A phenylalanine on one of the target's strands sits at the centre of this site, with other aromatic rings beside it and charged residues around the rim. The target is ribosome hibernation promoting factor from Gammaproteobacteria, and the binder is a 67-residue minibinder with two helices. Every structure here is a prediction, and every verdict on binding is computed from those structures rather than measured.

Target sequence: MRRSFMQVPLQITLRNIDPTPAIEDRIHKKADKLSQYSDQIISCHIVVELPKRHQHQGKLYNVRINLTLPGKEFAVNRNEVEDLYVAIRNAFDDMARKVEEEMRMRMGHVKTHPELLQGEIVRLFKEKDFGFIATPDGEEFYFNAGNVVHPTFEKLEVGTTVQFIEAIGDDGAQAHRVSAKER

Starting binder: NPNERPMTREELERALPALAKAIRYLERALRENPGDEEERERYAKQLRALRELREEFEARLEALERQ

Predicted starting complex, target first:
Amino acid sequence: MRRSFMQVPLQITLRNIDPTPAIEDRIHKKADKLSQYSDQIISCHIVVELPKRHQHQGKLYNVRINLTLPGKEFAVNRNEVEDLYVAIRNAFDDMARKVEEEMRMRMGHVKTHPELLQGEIVRLFKEKDFGFIATPDGEEFYFNAGNVVHPTFEKLEVGTTVQFIEAIGDDGAQAHRVSAKER
Amino acid sequence: NPNERPMTREELERALPALAKAIRYLERALRENPGDEEERERYAKQLRALRELREEFEARLEALERQ
């Protein structure tokens, strides 16, 4: 069987920490477990940082996770933790509880499923890290660099055909999981 | 972009609702997101840029209506 195509959309930011396959693999594994609670995750961004590089006070890690579901956003923090992997695990455990509770609440109501849309990039403001996608019916959707899955935001061009998920909430439609179709 | 053609009235009319929605999203994110200072600064910069763009597009649309 081919590997699952339903990976959690994940952005990893490491600050003052040398990236290693071990750290990134652990984060991906934890993030992928979030799919046990929801298949509607639009985006997930983890920031792991070591604000003090020197070991005079020991290494104290900060971990933050931001996660977007249709109509709702969550943030969790674990700060000043001596063990990096404990910080990552606990932050993801906190996020899992938030997602699970939200999905249980939605099970008592009509479910909302994000729609996969296709459109064309009509405006890019690369110096400001955002742009707009138009669908064939003329509706335009805002996105920023953090919403881009493939390729990188810097490689996008006006006229590129993209797929994306409409994030539906109180604030109206934005584009998430923006992915260019290869040409 | 020095090589892009001027936007049409229809293009401006489609863009302005999208700008309004993006502005509301960022205003809510800044109000309710407990993110760190760097994230807040990034959102604030984007919000400022979107507001300037909305003013620019509104002015362009008004100028086209005077033709």
């Amino acid at each position: 069987m081919r590997r699952s195509f339903m990976q959690v959309p994940l952005q990893i930011t490491l600050r003052n920490i040398d990236p290693t396959p071990a750290i990134e693999d652990r984060i991906h594994k934890k993030a992928d477990k979030l799919s046990q609670y929801s298949d509607q995750i639009i985006s997930c961004h983890i920031v792991v940082e070591l604000p003090k590089r020197h070991q005079h006070q020991g290494k104290l890690y900060n971990v933050r996770i931001n996660l977007t579901l249709p109509g709702k956003e969550f943030a969790v923090n674990r700060n000043e933790v001596e063990d990096l992997y404990v910080a990552i695990r606990n932050a993801f455990d906190d996020m899992a509880r938030k997602v699970e509770e939200e999905m249980r609440m939605r099970m008592g109501h009509v479910k909302t499923h994000p729609e996969l849309l296709q459109g064309e990039i009509v405006r890019l403001f690369k110096e400001k890290d955002f742009g707009f996608i138009a669908t064939p019916d003329g509706e335009e959707f805002y996105f920023n660099a953090g919403n881009v899955v493939h390729p990188t935001f810097e490689k996008l061009e006006v006229g590129t055909t993209v797929q994306f998920i409409e994030a539906i909430g109180d604030d109206g439609a934005q584009a998430h999981r923006v992915s260019a179709k290869e040409r | 972009n020095p090589n892009e053609r001027p936007m049409t009235r229809e293009e401006l009319e489609r863009a302005l609702p999208a700008l309004a929605k993006a502005i509301r999203y960022l205003e809510r994110a800044l109000r309710e997101n407990p993110g760190d200072e760097e994230e807040r600064e990034r959102y604030a910069k984007q919000l400022r840029a979107l507001r300037e763009l909305r003013e620019e597009f509104e002015a362009r649309l008004e100028a086209l209506e005077r033709q």

That phenylalanine is the target's F130, and its aromatic neighbours are F125, F132 and Y142. The binder's first helix lays A18, L19 and A22 over F132 and Y142, while its second brings A49, L50 and L53 against F130. At the rim, binder R28 forms a salt bridge with target D171. This design starts as the current lead, and each round modifies whichever design holds that place.

Round 1 changes A to Q at position 22 and Q to E at position 46, which is predicted to make binding worse. In the lead, A22 on the first helix and Q46 on the second both meet target Y142, one by packing and the other by a hydrogen bond. The variant has no reliable pose, so its contacts are unknown. Glutamine may be too large for the alanine's space, or glutamate may be unwelcome near target D129. The lead stays.

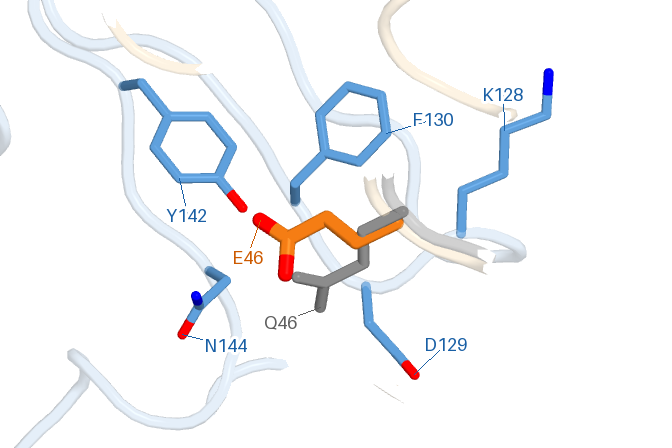
Q to E at position 46, laid onto the earlier pose near target D129, F130 and Y142, with the old side chain gray, the new one orange and target residues blue. Throughout, dashed lines are the polar contacts of just the one model drawn; the discussion ignores those that don't recur across predictions.

In round 2, with A to D at position 22 and L to F at position 26, predicted binding is severely impaired. Again the model cannot place the binder with confidence. Both positions face target Y142 from the first helix, although L26 only grazes it. Aspartate would press a charge against the ring, and phenylalanine adds bulk nearby. Both replacements of A22 accompany a loss, suggesting a need for a small nonpolar residue, though neither comes alone. The pair is dropped.

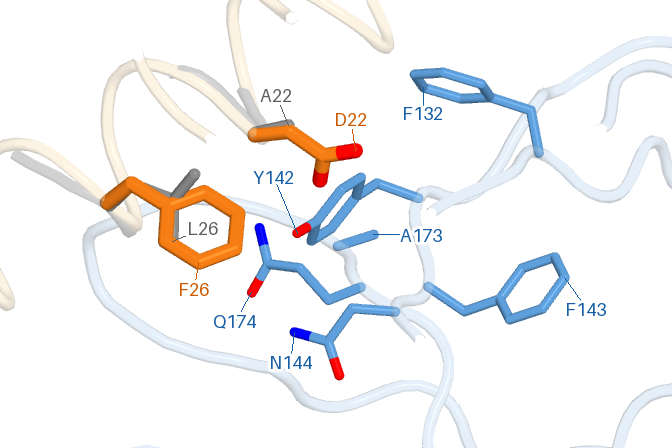
A to D at position 22 and L to F at position 26, laid onto the earlier pose near target F132, Y142 and Q174.

Round 3 brings M to P at position 7 and L to V at position 50, and modelled binding holds. M7, in the opening loop, only brushes target R123, and proline makes no lasting contact. On the second helix, L50 reaches target F130, F132 and Y142, whereas the shorter valine keeps only F130. The binder shifts and its Q46 gains a hydrogen bond to the backbone of target D129, perhaps compensating. The lead is unchanged.

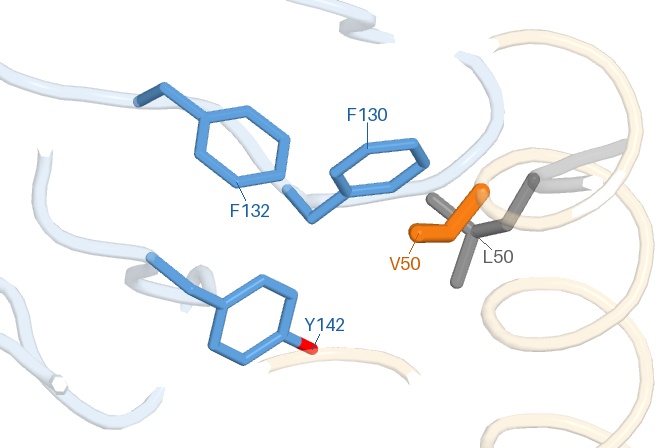
L to V at position 50, with target F130, F132 and Y142.

Bearing M to K at position 7 and L to Y at position 50, the round 4 binder is expected to bind far less strongly. No trustworthy pose emerges. Since position 7 has just tolerated proline, suspicion falls on the tyrosine, whose large ring and hydroxyl may not fit among the target rings that surround L50. Neither substitution is kept.

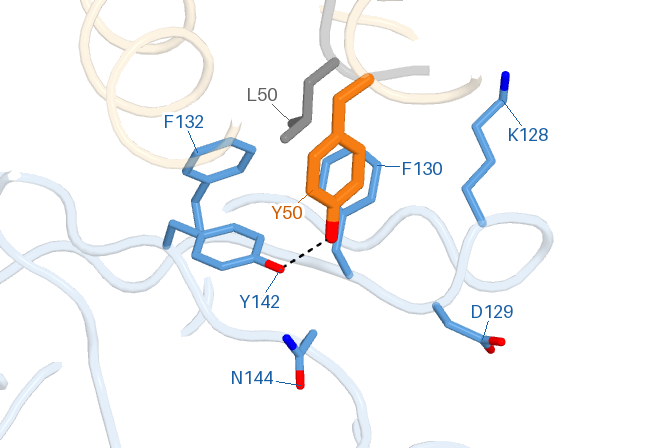
L to Y at position 50, with target F130, F132 and Y142 among the surrounding residues.

Round 5 pairs M to R at position 7 with R to K at position 9, and the computed effect is neutral. Arginine loses the faint touch on target R123, and position 9, on the first helix, has no stable contact in either form. Binder E4 settles on target F125 as the pose moves. The lead stays, and this tolerance of a positive charge at position 7 further implicates the tyrosine in round 4.

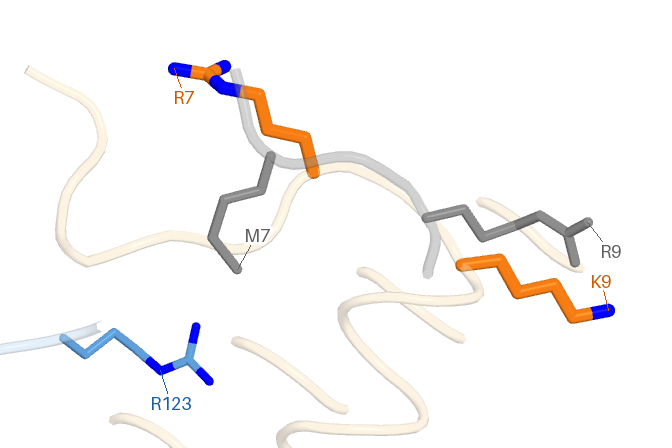
M to R at position 7 and R to K at position 9, with target R123.

According to the model, round 6's R to K at position 24 and D to Q at position 36 probably leave recognition intact. Either basic residue at 24, on the first helix, just grazes target D171. D36, in the loop between the helices, forms salt bridges with target R15 and R64 but also lies near the like-charged target E49. Glutamine gives up all of this in a shifted pose, so those bridges seem to add little overall. The lead remains.

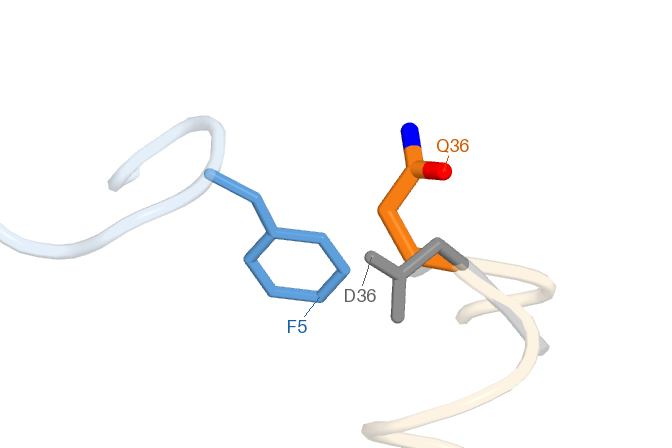
D to Q at position 36, with the old binder laid onto the new pose and target F5 drawn.

Round 7 changes E to L at position 11 and D to E at position 36, making predicted binding worse. The pose shifts and glutamate loses the aspartate's salt bridges, but glutamine lost them too without penalty. Position 11, on the first helix, only skims target R123 before and after. Removing an acid near that arginine may matter, but the contacts do not explain the decline. The variant is discarded.

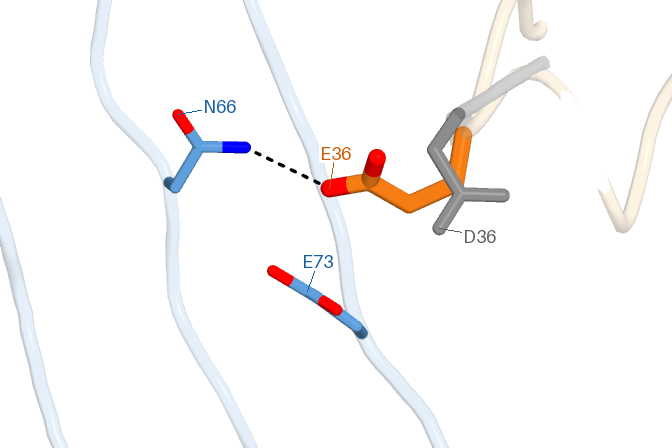
D to E at position 36, with the old binder laid onto the new pose near target N66 and E73.

In round 8, with Y to F at position 43 and F to Y at position 57, predicted binding improves. Both lie on the second helix. Y43 has no consistent contact, and phenylalanine lightly touches target N144. Y57 packs on target R123 as F57 did, a natural pairing of a ring with arginine's flat, charged end, and adds a hydroxyl suited to this polar edge. The pose shifts and binder M7 also packs on R123. Neither substitution can be credited alone, and both enter the new lead.

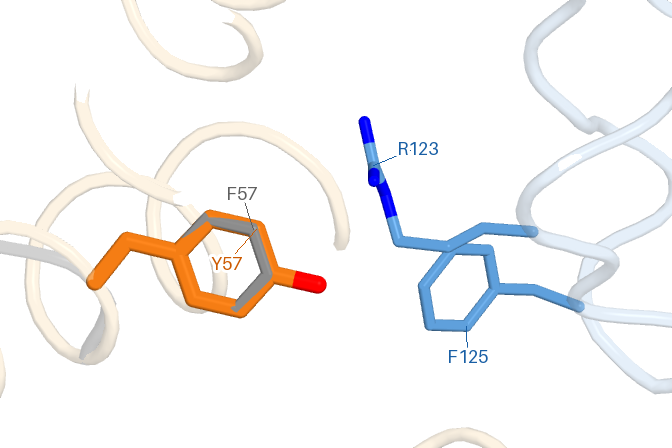
F to Y at position 57, with the old binder laid onto the new pose beside target R123 and F125.

Round 9 brings L to V at position 26 and E to K at position 58, and modelled binding is about the same. Valine grazes target Y142 as leucine did, while position 58, on the second helix, stays out of contact despite its reversed charge. In the shifted pose, binder N3 hydrogen-bonds to the backbone of target L124 and A22 packs on target F132, to no clear benefit. The lead stays.

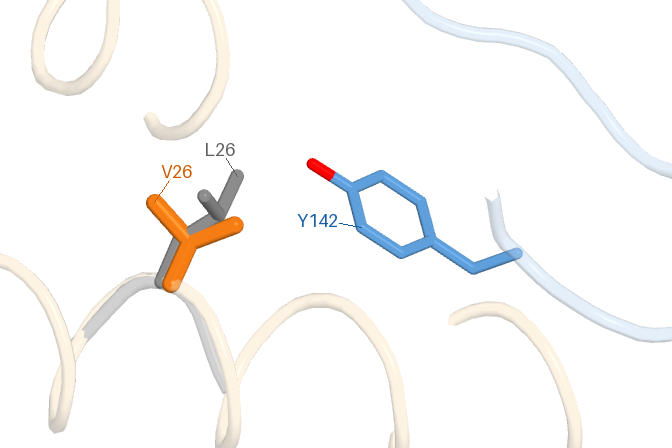
L to V at position 26, with the old binder laid onto the new pose beside target Y142.

Carrying A to T at position 15 and L to M at position 50, the round 10 binder is expected to bind less strongly. On the first helix, threonine turns a marginal contact into hydrogen bonds with target R123 and E140. Methionine keeps target F130 but trades F132 for Y142, and binder Q46 slips off F130 as the pose moves. The new polar bonds may not repay the disturbed packing, and the pair is dropped.

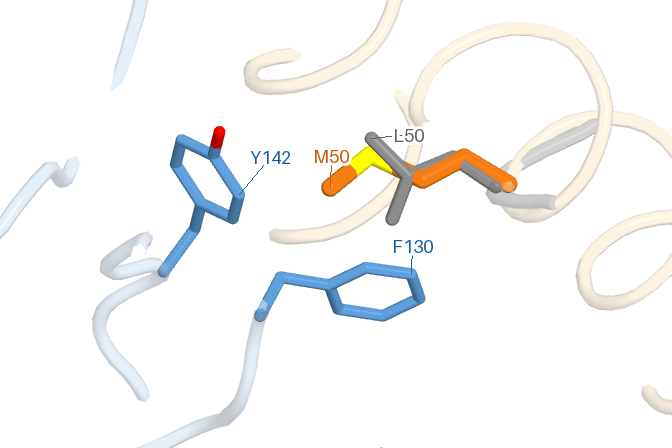
L to M at position 50, with the old binder laid onto the new pose beside target F130 and Y142.

Round 11 combines L to V at position 19 with K to A at position 21, and the computed effect is favorable. Both shorten side chains on the first helix. Valine still packs on target F132, while position 21 moves from target A173 to G172. Smaller residues plausibly let the helix nestle against this target loop. Binder R24 gains a hydrogen bond to the backbone of target D171, although M7 leaves target R123. This variant becomes the current lead.

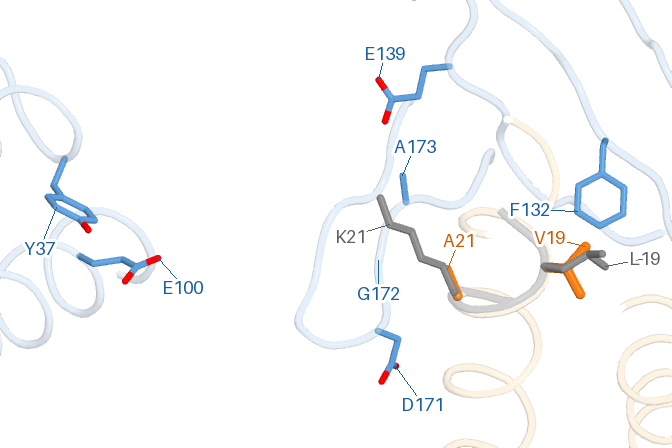
L to V at position 19 and K to A at position 21, with target F132, G172 and A173 among the residues drawn.

In the model, round 12's R to F at position 42 and A to W at position 49 probably enhance recognition. On the second helix, R42 scarcely reaches target D129, whereas phenylalanine packs on both D129 and N144. Tryptophan meets target K128 and F130 as alanine did, but offers a much broader face to the lysine's chain and the ring. Binder L53 gains target F130 and M7 regains R123, while L50 leaves F132 and the hydrogen bonds from R24 and Q46 to the target backbone disappear. Broader packing seems to outweigh these losses, and both substitutions join the lead.

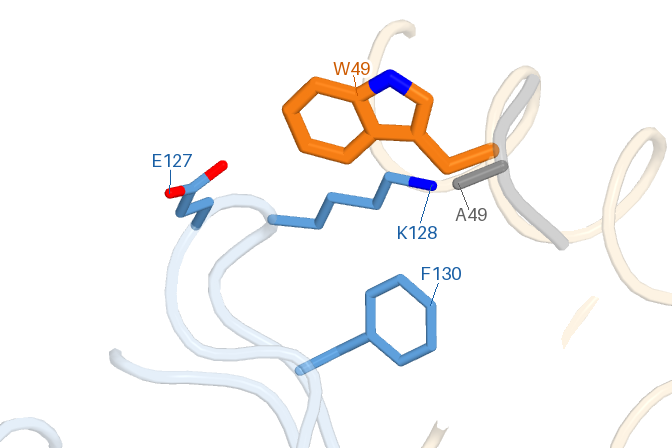
A to W at position 49, with target E127, K128 and F130.

Round 13 changes E to Q at position 27 and R to A at position 66, which makes no real difference to predicted binding. These positions, one on each helix, have no persistent contact before or after, so their charges appear dispensable. The lead is retained.

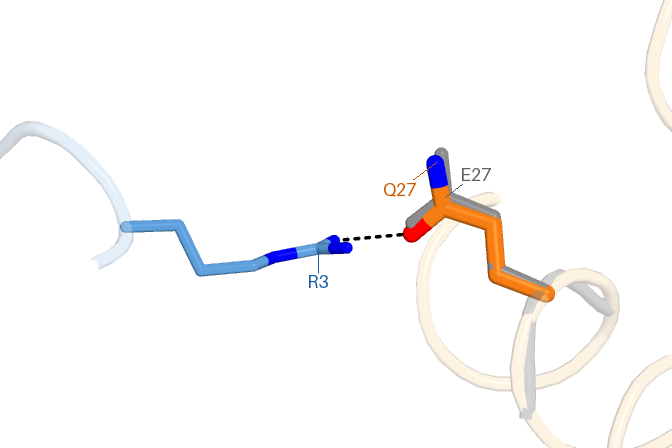
E to Q at position 27, with the old binder laid onto the new pose and target R3 drawn.

In round 14, with R to N at position 28 and F to V at position 42, predicted binding is greatly impaired. On the first helix, R28 packs on target D171 and pairs with its charge, but asparagine offers only a hydrogen bond. Valine loses the phenylalanine's contacts with target D129 and N144. Binder Q46 and L53 also leave target F130, and L50 leaves Y142. Weakening the rim apparently loosens the centre, though either substitution could be responsible. Neither is kept.

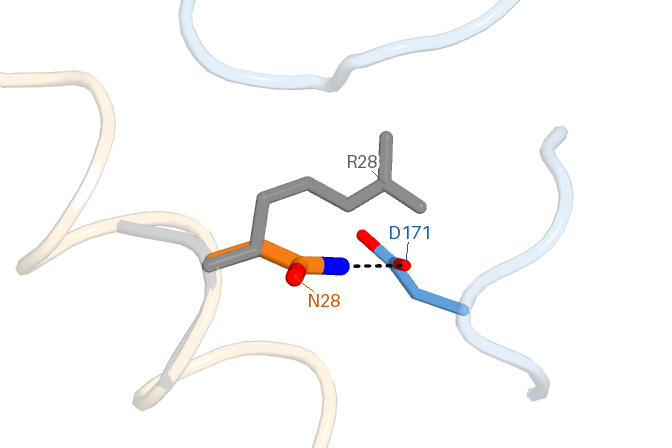
R to N at position 28, with the old binder laid onto the new pose beside target D171.

Round 15 brings N to D at position 1 and R to K at position 24, and modelled binding holds. The binder's first residue stays clear of the target, and lysine brushes target D170 instead of D171. As in round 6, either basic residue seems to serve. The lead stays.

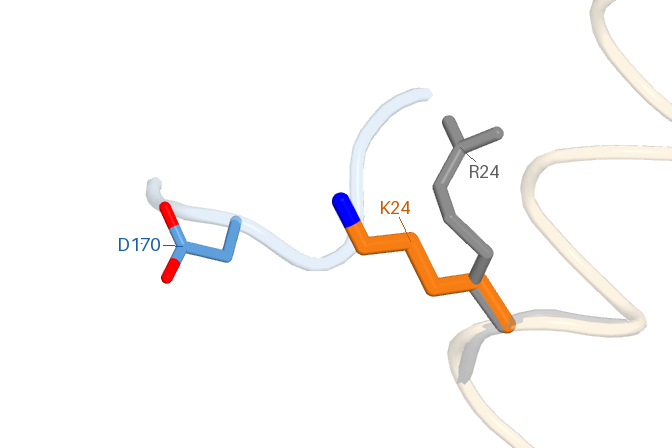
R to K at position 24, with the old binder laid onto the new pose beside target D170.

Bearing R to N at position 28 and L to D at position 50, the round 16 binder is expected to bind far more weakly. It adopts a different pose altogether. N28 merely grazes target T112, with the bridge to D171 gone, and D50 abandons target F130 and Y142 for a salt bridge with R177. Burying a charge among aromatic rings is costly, which may explain the move. R28's replacement again accompanies a large loss, but again has a partner. The variant is discarded.

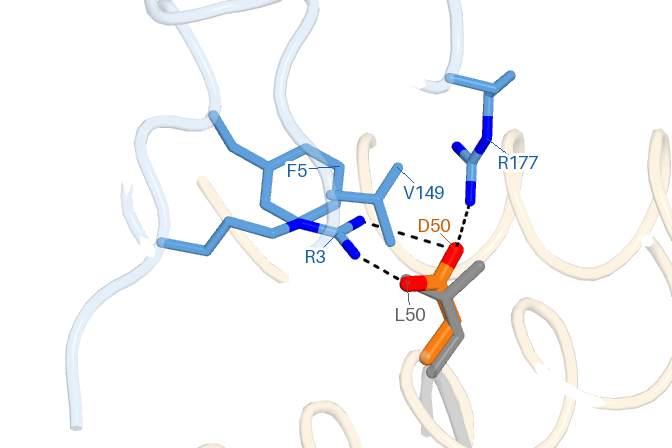
L to D at position 50, with the old binder laid onto the new pose near target V149 and R177.

Round 17 pairs N to Y at position 3 with R to P at position 24, and the computed effect is unfavorable. In the lead's opening loop, N3 hydrogen-bonds to the backbone of target L124 and packs on F125, and tyrosine does neither. Proline loses the light touch on target D171 and, lacking a backbone NH, may distort the first helix. The pose shifts and binder R28 stops packing on D171. New contacts, from A21's backbone to target Q174 and from L26 to target Y142, apparently fall short. The lead stays.

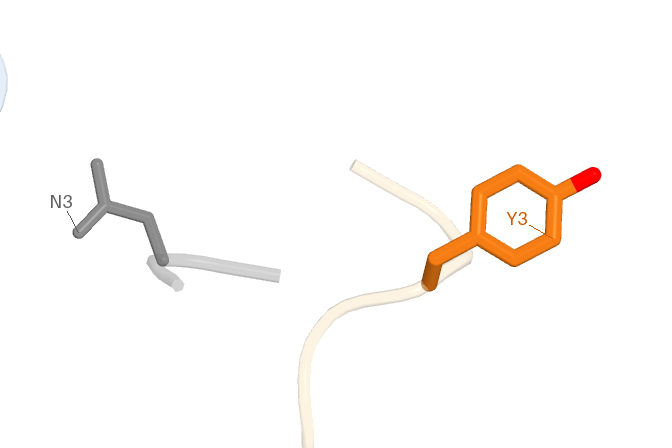
N to Y at position 3, with the old binder laid onto the new pose and no target residue close enough to draw.

The best design is therefore the lead from round 12, carrying V19, A21, F42, F43, W49 and Y57. Its interface is modelled with confidence, and it is predicted to bind far better than the starting binder.

Final binder: NPNERPMTREELERALPAVAAAIRYLERALRENPGDEEEREFFAKQLRWLRELREEYEARLEALERQ

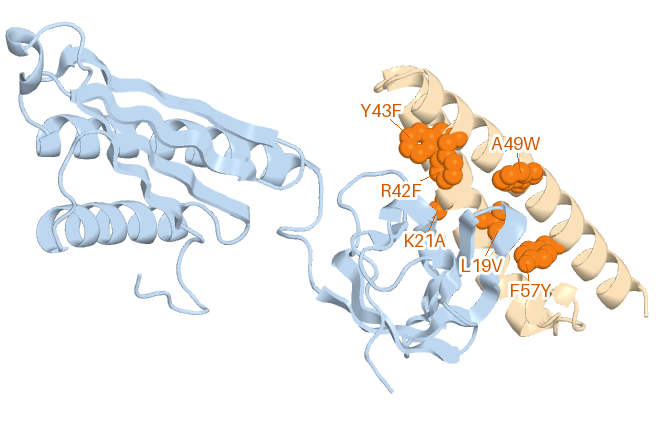
The whole final complex, with the target pale blue, the binder pale orange and the side chains that differ from the start shown as orange spheres.

For this target, the predictions favor well-fitted nonpolar cover over F125, F130, F132 and Y142. On the binder's second helix, that means leucines at 50 and 53, with Q46 hydrogen-bonding to target Y142. Larger rings suit the edges: W49 against target K128 and F130, F42 against D129 and N144, and Y57, which in the final model hydrogen-bonds to R123. On the first helix, the predictions favor small side chains at 18, 19, 21 and 22, with Y25 across target Y142 and Q174 and R28 paired with target D171. N3 adds a hold on the target's strand at L124.

Because the substitutions come in pairs, these preferences remain inferences. The predictions argue against larger or charged residues at 22, proline at 24, and shortening 28 or 42. Position 50 tolerates valine, but variants with methionine, and especially tyrosine or aspartate, fare worse. Positions 1, 7, 9, 27, 58 and 66 appear to leave more freedom.